Scientist: Which surface does the binder cover on this DUF1877 domain-containing protein?

The target sequence is: MGALFGYFAAADDDDALGAVVRDDDEPFGTGYDGTVVKGLDPVVALGPAEELLTGRSAAELRADPRCGGLVGTSEDGEALVLSLSDALRDALARCGDAAPAEVAARWAATDGLFPGVPDPEHLADFLRELAALAARAAARGGRLYCWVCP

The starting minibinder, 92 residues long, is: MSKKEKKIIKELKWELKDHFKRFLHEASMNEKIRKFFKKISIVYQKLVVEDKDEGNLEKLEELDDFFYNLFEKDPEDYDEEKINKILDKLLQ

In silico complex, binder last:
């Protein structure tokens, strides 16, 4: 029931905009290395996890222009591309195998962030996918982005 | 434009970025909010992101008031015609 969020790797902001170019009936993100999730926006929802992974404060995240920075919109305005910080990419790429579960447990417990009590294992699975994506992006000098489709 | 006005615009754009991020989060969880995604995104991009002429303070203040009212009101009580009319005005 929530909006779709596609986390993906791209070389730079111009490349990332290609993820929301609607050509024929191809889904957003076609041709990009990424994963799709419902309801996990890259700033407010992801913020506590990013703090835990990077050690950066909420104020430092707010000041980072790549944290949820608007890269652009699709021509019809139906989708957006947001950037993610390089610090998050690097933290995810270097985290140990236990970190996704440990972070997910604390992330799920964040007061007022989720409407219910989210399953920590669902969040852990998402973080594992995001960590693998980040490692692949870092290996090729790429950056992380998120397209948003309501 | 005065130095004071430029400072006010800078601070207001900073706050509007926070409001937009909150809007994306709220829209992800509530279809009553989500239905305004397209217009709000276009208004935000035009007035906050693409504004190369140092911004229109009146429109930025109106957008700030719009977000404040949007977040204060229960989505079940939204007046969709009024919301769309405000957004259409901001796009003019």
């Amino acid at each position: 029931m929530g909006a779709l969020f596609g986390y993906f790797a791209a070389a730079d902001d111009d490349d990332a905009l290609g993820a929301v170019v609607r050509d024929d009936d191809e889904p957003f993100g076609t041709g990009y290395d990424g994963t799709v999730v419902k309801g996990l926006d890259p700033v407010v929802a992801l913020g506590p996890a990013e703090e835990l992974l990077t050690g950066r404060s909420a104020a430092e995240l707010r000041a980072d222009p790549r944290c949820g920075g608007l890269v652009g919109t699709s021509e019809d305005g139906e989708a957006l591309v947001l950037s993610l910080s390089d610090a998050l990419r690097d933290a995810l790429a270097r985290c140990g195998d236990a970190a996704p579960a440990e972070v997910a447990a604390r992330w799920a417990a964040t007061d007022g962030l989720f409407p219910g009590v989210p399953d920590p294992e669902h969040l852990a699975d998402f973080l594992r996918e995001l960590a693998a994506l980040a490692a692949r992006a870092a290996a090729r000098g790429g950056r992380l982005y998120c397209w948003v489709c309501p | 434009m005065s130095k004071k006005e430029k400072k006010i615009i800078k601070e207001l754009k900073w706050e509007l970025k926070d409001h937009f991020k909150r809007f994306l989060h709220e829209a992800s969880m509530n279809e009553k909010i989500r239905k305004f995604f397209k217009k709000i995104s276009i208004v935000y991009q035009k007035l906050v992101v693409e504004d190369k002429d140092e911004g229109n303070l009146e429109k930025l203040e109106e957008l700030d008031d719009f977000f404040y009212n949007l977040f204060e009101k229960d989505p079940e009580d939204y007046d969709e015609e009024k919301i769309n009319k405000i957004l259409d005005k901001l796009l003019q």

Colleague: Two binder helices lie across a nonpolar patch formed by target strand residues Phe5, Leu80, Leu82 and Val148. The surrounding loops offer further nonpolar groups, acidic side chains and exposed backbone. All structures and binding outcomes here are computed predictions, not experimental measurements.

Scientist: Call the best design so far the incumbent, and make each mutant from it. How does Ser28Arg fare against the starting design?

Colleague: It is predicted to fare far worse. In helix 1, binder Ser28 rests against target Phe5 and shares a backbone hydrogen bond with target Ala3. With arginine, the binder cannot be placed reliably, perhaps because this close approach leaves no room for a long, charged side chain.

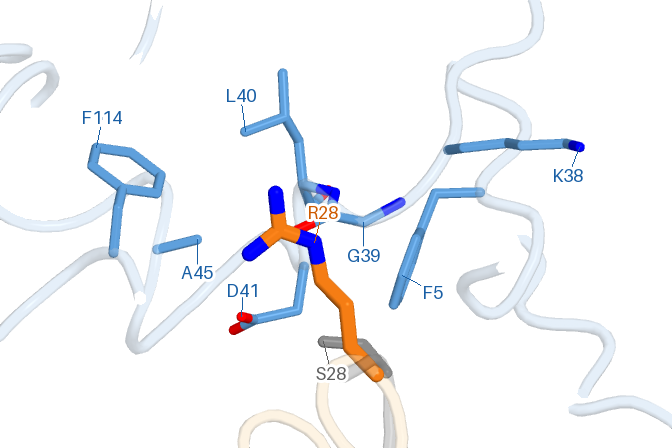
Ser28Arg is laid onto the earlier design's pose near target Phe5 and Asp41, with the old side chain gray, the new one orange and target residues blue. In every panel, a dashed line is a polar contact in that particular model; the text counts only contacts that most of the models share.

Scientist: What would you anticipate from Leu24Ile?

Colleague: A predicted improvement, making it the incumbent. This helix 1 position still touches target Leu80 and Leu82 and now reaches target Val43. Isoleucine branches closer to the backbone than leucine, which may fit the same nonpolar bulk more snugly into the patch.

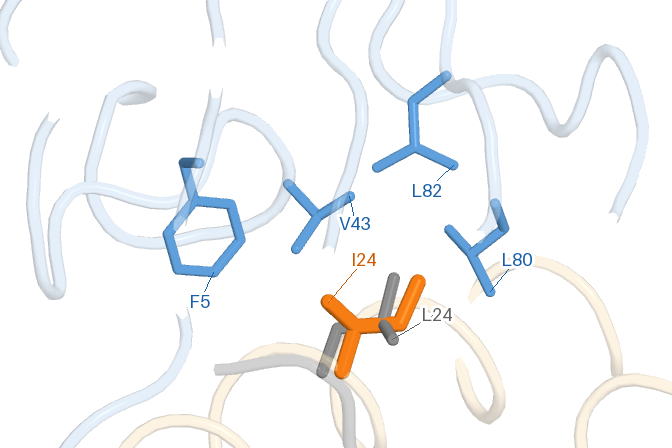
Leu24Ile is shown with target Phe5, Val43, Leu80 and Leu82.

Scientist: Could Phe37Ala/Gln45Ile/Val49Ile, all in helix 2, weaken the interaction?

Colleague: Yes, weaker binding is predicted. Without its ring, binder residue 37 loses target Leu80 and Val148, keeping only Pro150. Binder Ile45 touches target Leu70 and Thr73 but lacks glutamine's hydrogen bonds to Thr73, and binder Ile49 only grazes Leu70, where valine sits firmly. Lost packing and lost hydrogen bonds could both contribute.

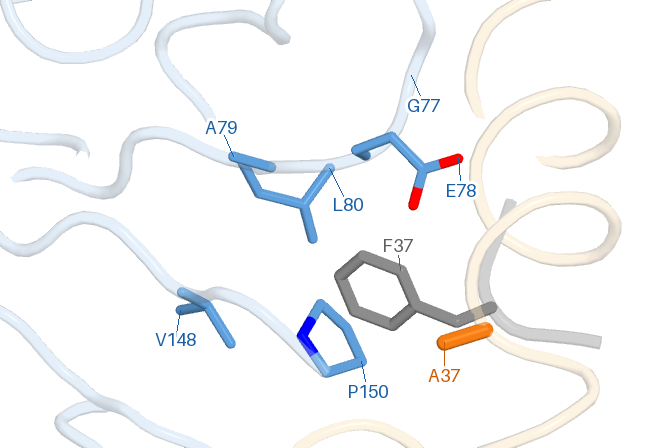
Phe37Ala is shown with target Leu80, Val148 and Pro150.

Scientist: Is Trp14Leu/Lys17Ala expected to enhance or reduce affinity?

Colleague: It is expected to enhance it, and both helix 1 substitutions carry forward. Binder Trp14 leans on target Ala63, and binder Lys17 hydrogen-bonds to the backbone of target Pro65. Neither replacement keeps a lasting contact, so the contacts do not explain the gain.

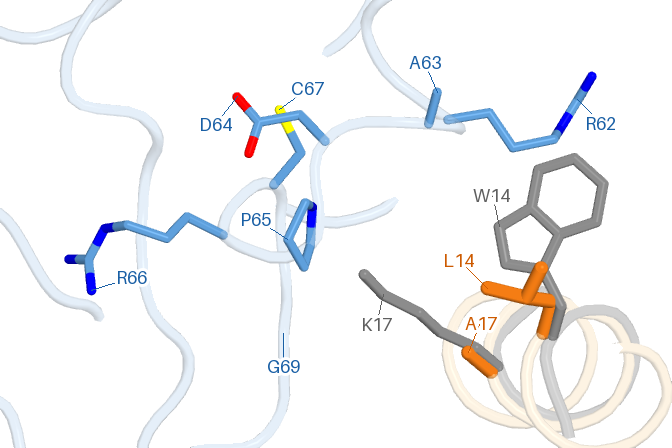
Trp14Leu/Lys17Ala is shown with target Arg62, Ala63 and Pro65.

Scientist: Briefly, how does Ser41Asn/Tyr44Trp/Gln45Ser compare with the incumbent?

Colleague: It fares worse in the prediction. On helix 2, Asn41 gains a hydrogen bond to the backbone of target Gly77, whereas serine hardly engages the target. But binder Trp44 loses most of tyrosine's contact with target Leu70, and the short Ser45 gives up glutamine's packing and hydrogen bonds around target Thr73. Those losses probably outweigh the new bond.

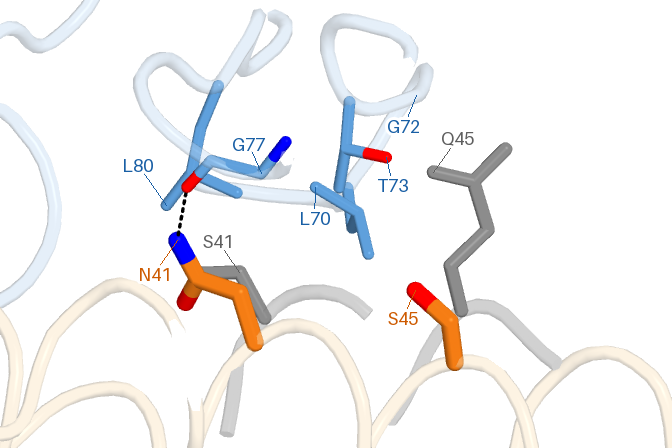
Ser41Asn/Gln45Ser is shown with target Gly72, Thr73 and Gly77.

Scientist: What outcome would you expect from Asp18Trp/Ser28Leu?

Colleague: A large decline in predicted binding. In helix 1, Trp18 still touches target Arg62 but cannot replace aspartate's salt bridge. Binder Leu28 meets target Phe5 and Asp41, while the backbone bond to target Ala3 disappears. Binder His25 and Phe37 also lose some packing, so the added bulk may disturb how both helices sit.

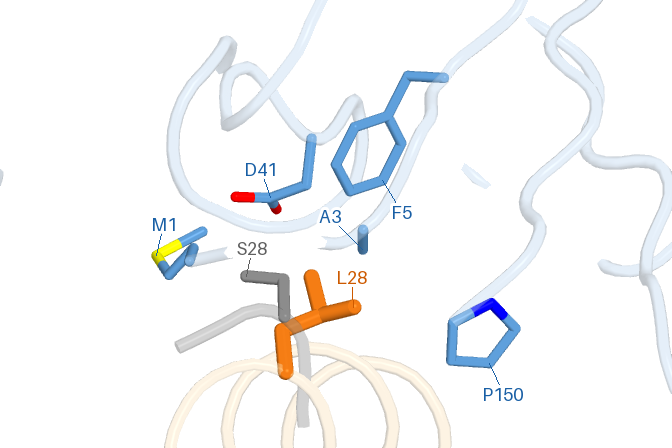
Ser28Leu is shown with target Ala3, Phe5 and Asp41.

Scientist: Could Ile42Leu weaken binding?

Colleague: That is unlikely; predicted binding stays similar, and the incumbent remains. On helix 2, isoleucine touches target Gly77, and leucine adds neighbouring Asp76. A nonpolar side chain presumably gains little from extra contact with an acidic loop.

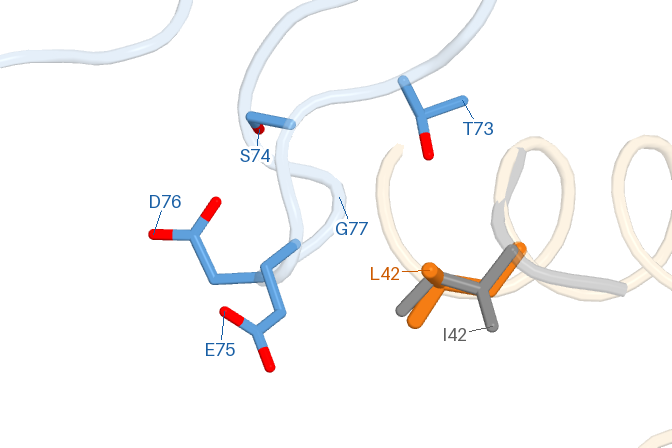
Ile42Leu is shown with target Asp76 and Gly77.

Scientist: Should Lys21Arg raise or lower affinity?

Colleague: It is expected to lower it. This helix 1 residue keeps its contact with target Val43 and its hydrogen bond to the backbone of Cys67, but loses target Gly68. Binder Ile24 also trades target Val43 for Phe5. The charge is unchanged, so arginine's broader tip may fit the loop less well.

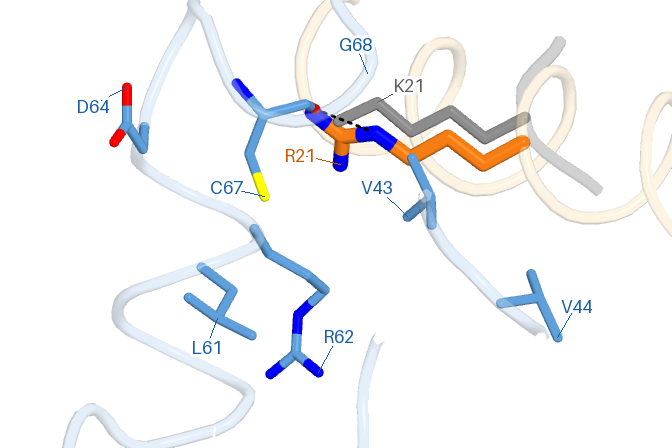
Lys21Arg is shown with target Val43, Cys67 and Gly68.

Scientist: How does His25Phe fare against the incumbent?

Colleague: It is predicted to fare worse. Histidine, in helix 1, lies against target Asp41 and Val44 and hydrogen-bonds to that aspartate. Phenylalanine touches both and adds target Leu113, but cannot make the bond, which probably leaves the carboxylate poorly satisfied. Binder Ile24 again shifts from target Val43 to Phe5.

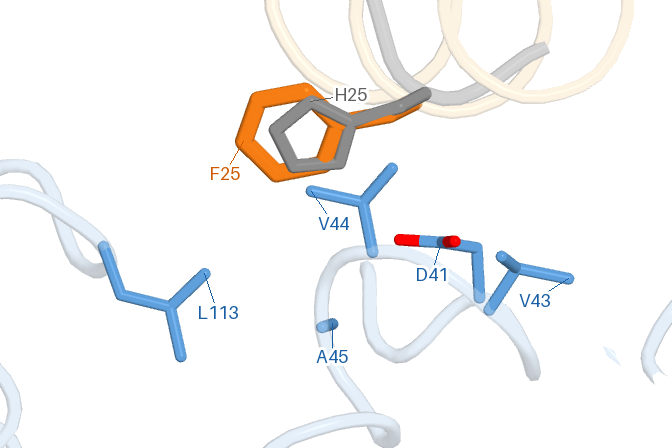
His25Phe is shown with target Asp41, Val44 and Leu113.

Scientist: What would you anticipate for Ser28Ile/Lys38Arg/Ile42Lys?

Colleague: A decline in computed binding. Binder Ile28 presses against target Ala3 and Phe5 but lacks the backbone bond seen with serine. On helix 2, Arg38 exchanges target Glu78 for Asp76, and Lys42 replaces packing on target Gly77 with a bond to the backbone of Glu75. Crowding at binder position 28 is plausible, though these effects cannot be separated.

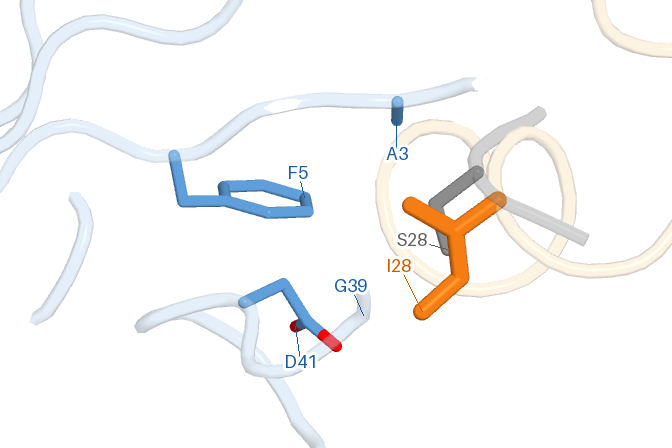
Ser28Ile is shown with target Ala3, Phe5, Gly39 and Asp41.

Scientist: Might Phe20Asn/Lys21Arg weaken the interaction?

Colleague: Yes, it is predicted to weaken it greatly. In helix 1, Phe20 spans target Leu70 and Leu80, while the small, polar asparagine holds neither. Binder Arg21 adds a bond to the backbone of target Arg62 but again loses Gly68. Arginine alone does less harm, which suggests that removing the ring adds to the damage.

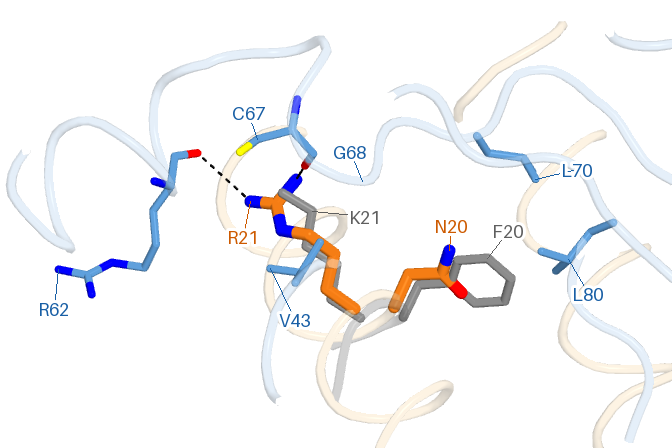
Phe20Asn/Lys21Arg is shown with target Val43, Arg62, Leu70 and Leu80.

Scientist: Is Ala17Lys expected to enhance or reduce affinity?

Colleague: It is expected to enhance it, and it becomes the incumbent. Alanine has no stable partner, whereas the restored lysine reaches the backbone of target Asp64, Pro65 and Cys67. Its amino group is well suited to donating hydrogen bonds to loop carbonyls. This also points to Trp14Leu as the helpful half of the earlier pair.

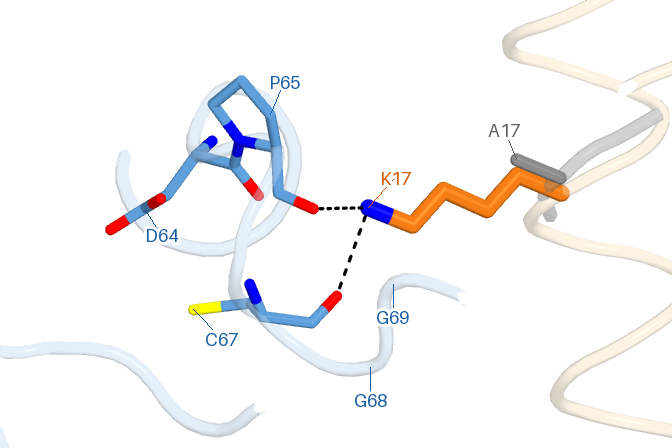
Ala17Lys is shown with target Asp64, Pro65 and Cys67.

Scientist: How does Ile42Leu fare on this new incumbent?

Colleague: About equally, by prediction, so it is not kept. Either side chain touches target Gly77. Elsewhere, binder Ile24 gains target Phe5, and binder Lys38 loses packing against target Glu78. The loop seems not to distinguish much between the two isomers.

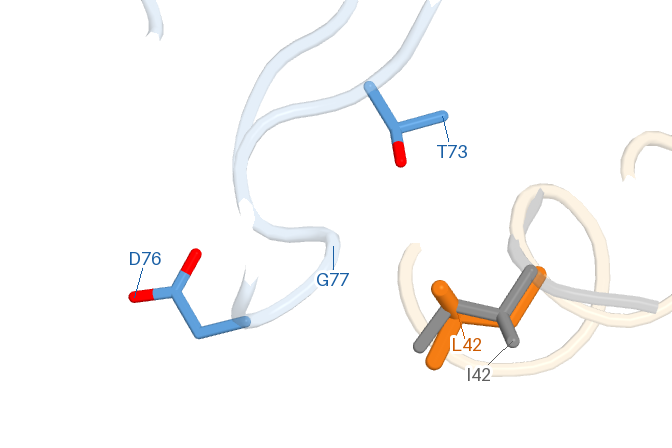
Ile42Leu is shown with target Thr73, Asp76 and Gly77.

Scientist: What would you expect from Lys17Gln/Arg22Ile?

Colleague: A predicted decline. Binder Gln17, shorter than lysine and uncharged, loses the hydrogen bonds to the target loop. Position 22, also in helix 1, only brushes target Val44 with either side chain. The lost bonds are the likelier cause, although Arg22Ile may contribute.

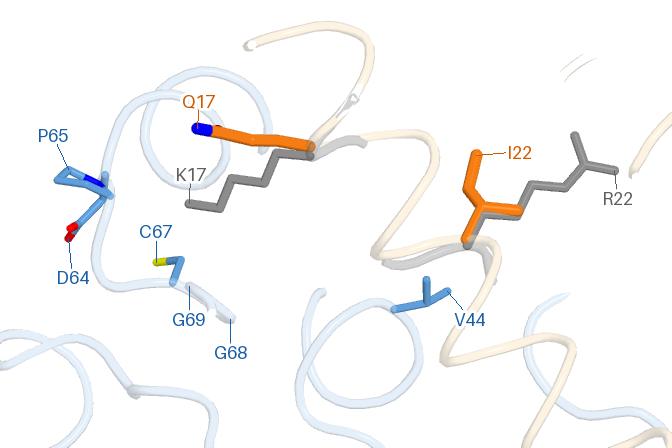
Lys17Gln/Arg22Ile is shown with target Val44, Asp64, Pro65 and Cys67.

Scientist: Could Met29Val/Val49Tyr weaken binding?

Colleague: Yes, the prediction is far worse. Met29 in helix 1 rests on target Pro115, and Val49 in helix 2 on target Leu70. The mutant has no trustworthy bound arrangement, so its contacts are unknown. Valine may be too short at the first site, or tyrosine too large at the second.

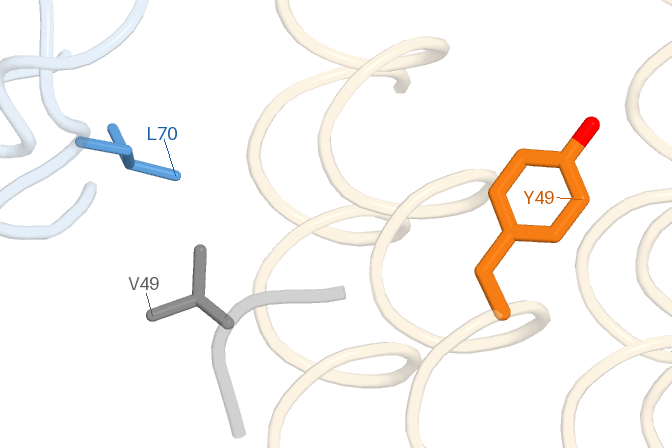
Val49Tyr is laid onto the earlier design's pose beside target Leu70.

Scientist: Would Ile24Met/Lys38Thr/Tyr44Met increase or reduce affinity?

Colleague: It is expected to reduce it sharply. Binder Met24 touches target Leu80 in place of Val43 and Leu82. Binder Thr38 cannot form lysine's salt bridge with target Glu78, and binder Met44 lets go of target Leu70. Binder Lys17 also loses part of its hold on the loop, so the damage appears spread over both helices.

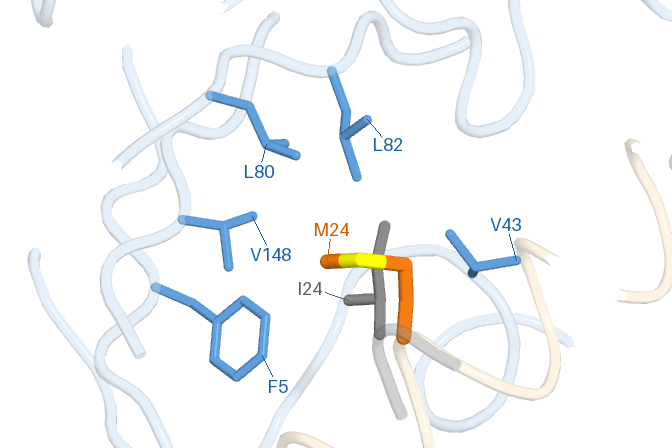
Ile24Met is shown with target Val43, Leu80 and Leu82.

Scientist: How does Lys21Asn/Ile42Leu/Gln45His compare with the incumbent?

Colleague: It is predicted to fare better, and all three carry forward. Binder Asn21 keeps target Val43 and moves its hydrogen bond from the backbone of target Cys67 to that of Gly68. Binder His45 loses glutamine's bond to target Thr73 but lies across Leu70, Gly72 and Thr73, while binder Leu42 adds target Asp76.

Binder Phe20 also regains target Leu70, and binder Ile24 exchanges target Val43 for Phe5 and Leu80, so the helices may settle better on the nonpolar patch. Ile42Leu alone changes little, but neither of the other substitutions can be credited individually.

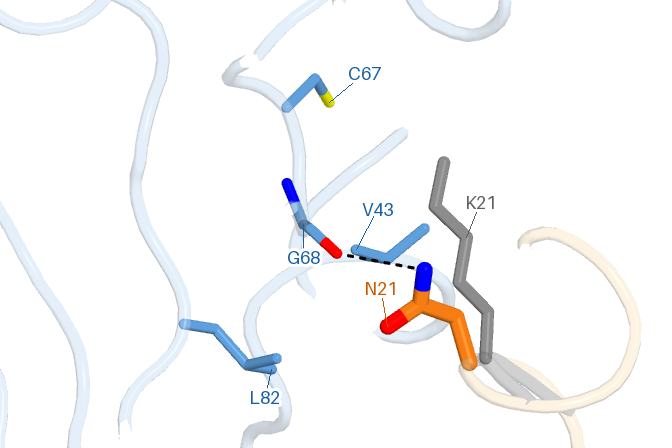
Lys21Asn is shown with target Val43, Cys67, Gly68 and Leu82.

Scientist: Which design is best overall?

Colleague: That last mutant, whose predicted binding is far better than the start's and whose interface is modelled with confidence. It differs from the start by Trp14Leu/Lys21Asn/Leu24Ile/Ile42Leu/Gln45His.

Its sequence is: MSKKEKKIIKELKLELKDHFNRFIHEASMNEKIRKFFKKISLVYHKLVVEDKDEGNLEKLEELDDFFYNLFEKDPEDYDEEKINKILDKLLQ

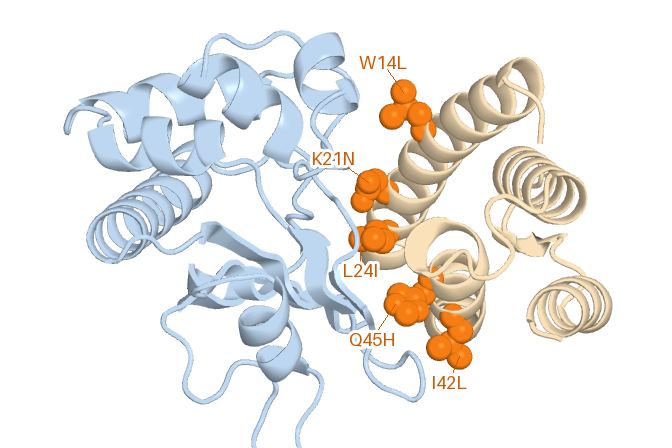
The final complex is shown with the target pale blue, the binder pale orange and side chains that differ from the start as orange spheres.

Scientist: What does this target want from a binder?

Colleague: The predictions favor a nonpolar centre, with binder Phe20, Ile24 and Phe37 covering the target strands around Leu80, and binder Tyr44 and Val49 against target Leu70. Shape matters too, since isoleucine outranks leucine at binder position 24.

Around that centre, they favor polar groups matched to the target's loops: binder Lys17 for backbone carbonyls, binder His25 for target Asp41 and, less certainly, binder Asp18 for target Arg62 and binder Lys38 near target Glu78. On the binder, Asn21 and His45 are favored in combination, leucine is preferred to tryptophan at position 14, and position 42 accepts either leucine or isoleucine.

They also favor a small residue at binder position 28, since every mutant that enlarges the serine fares worse. They argue against arginine at binder position 21, a ring that cannot hydrogen-bond at 25 and, judging from combined substitutions, removing the aromatic rings at 20 and 37.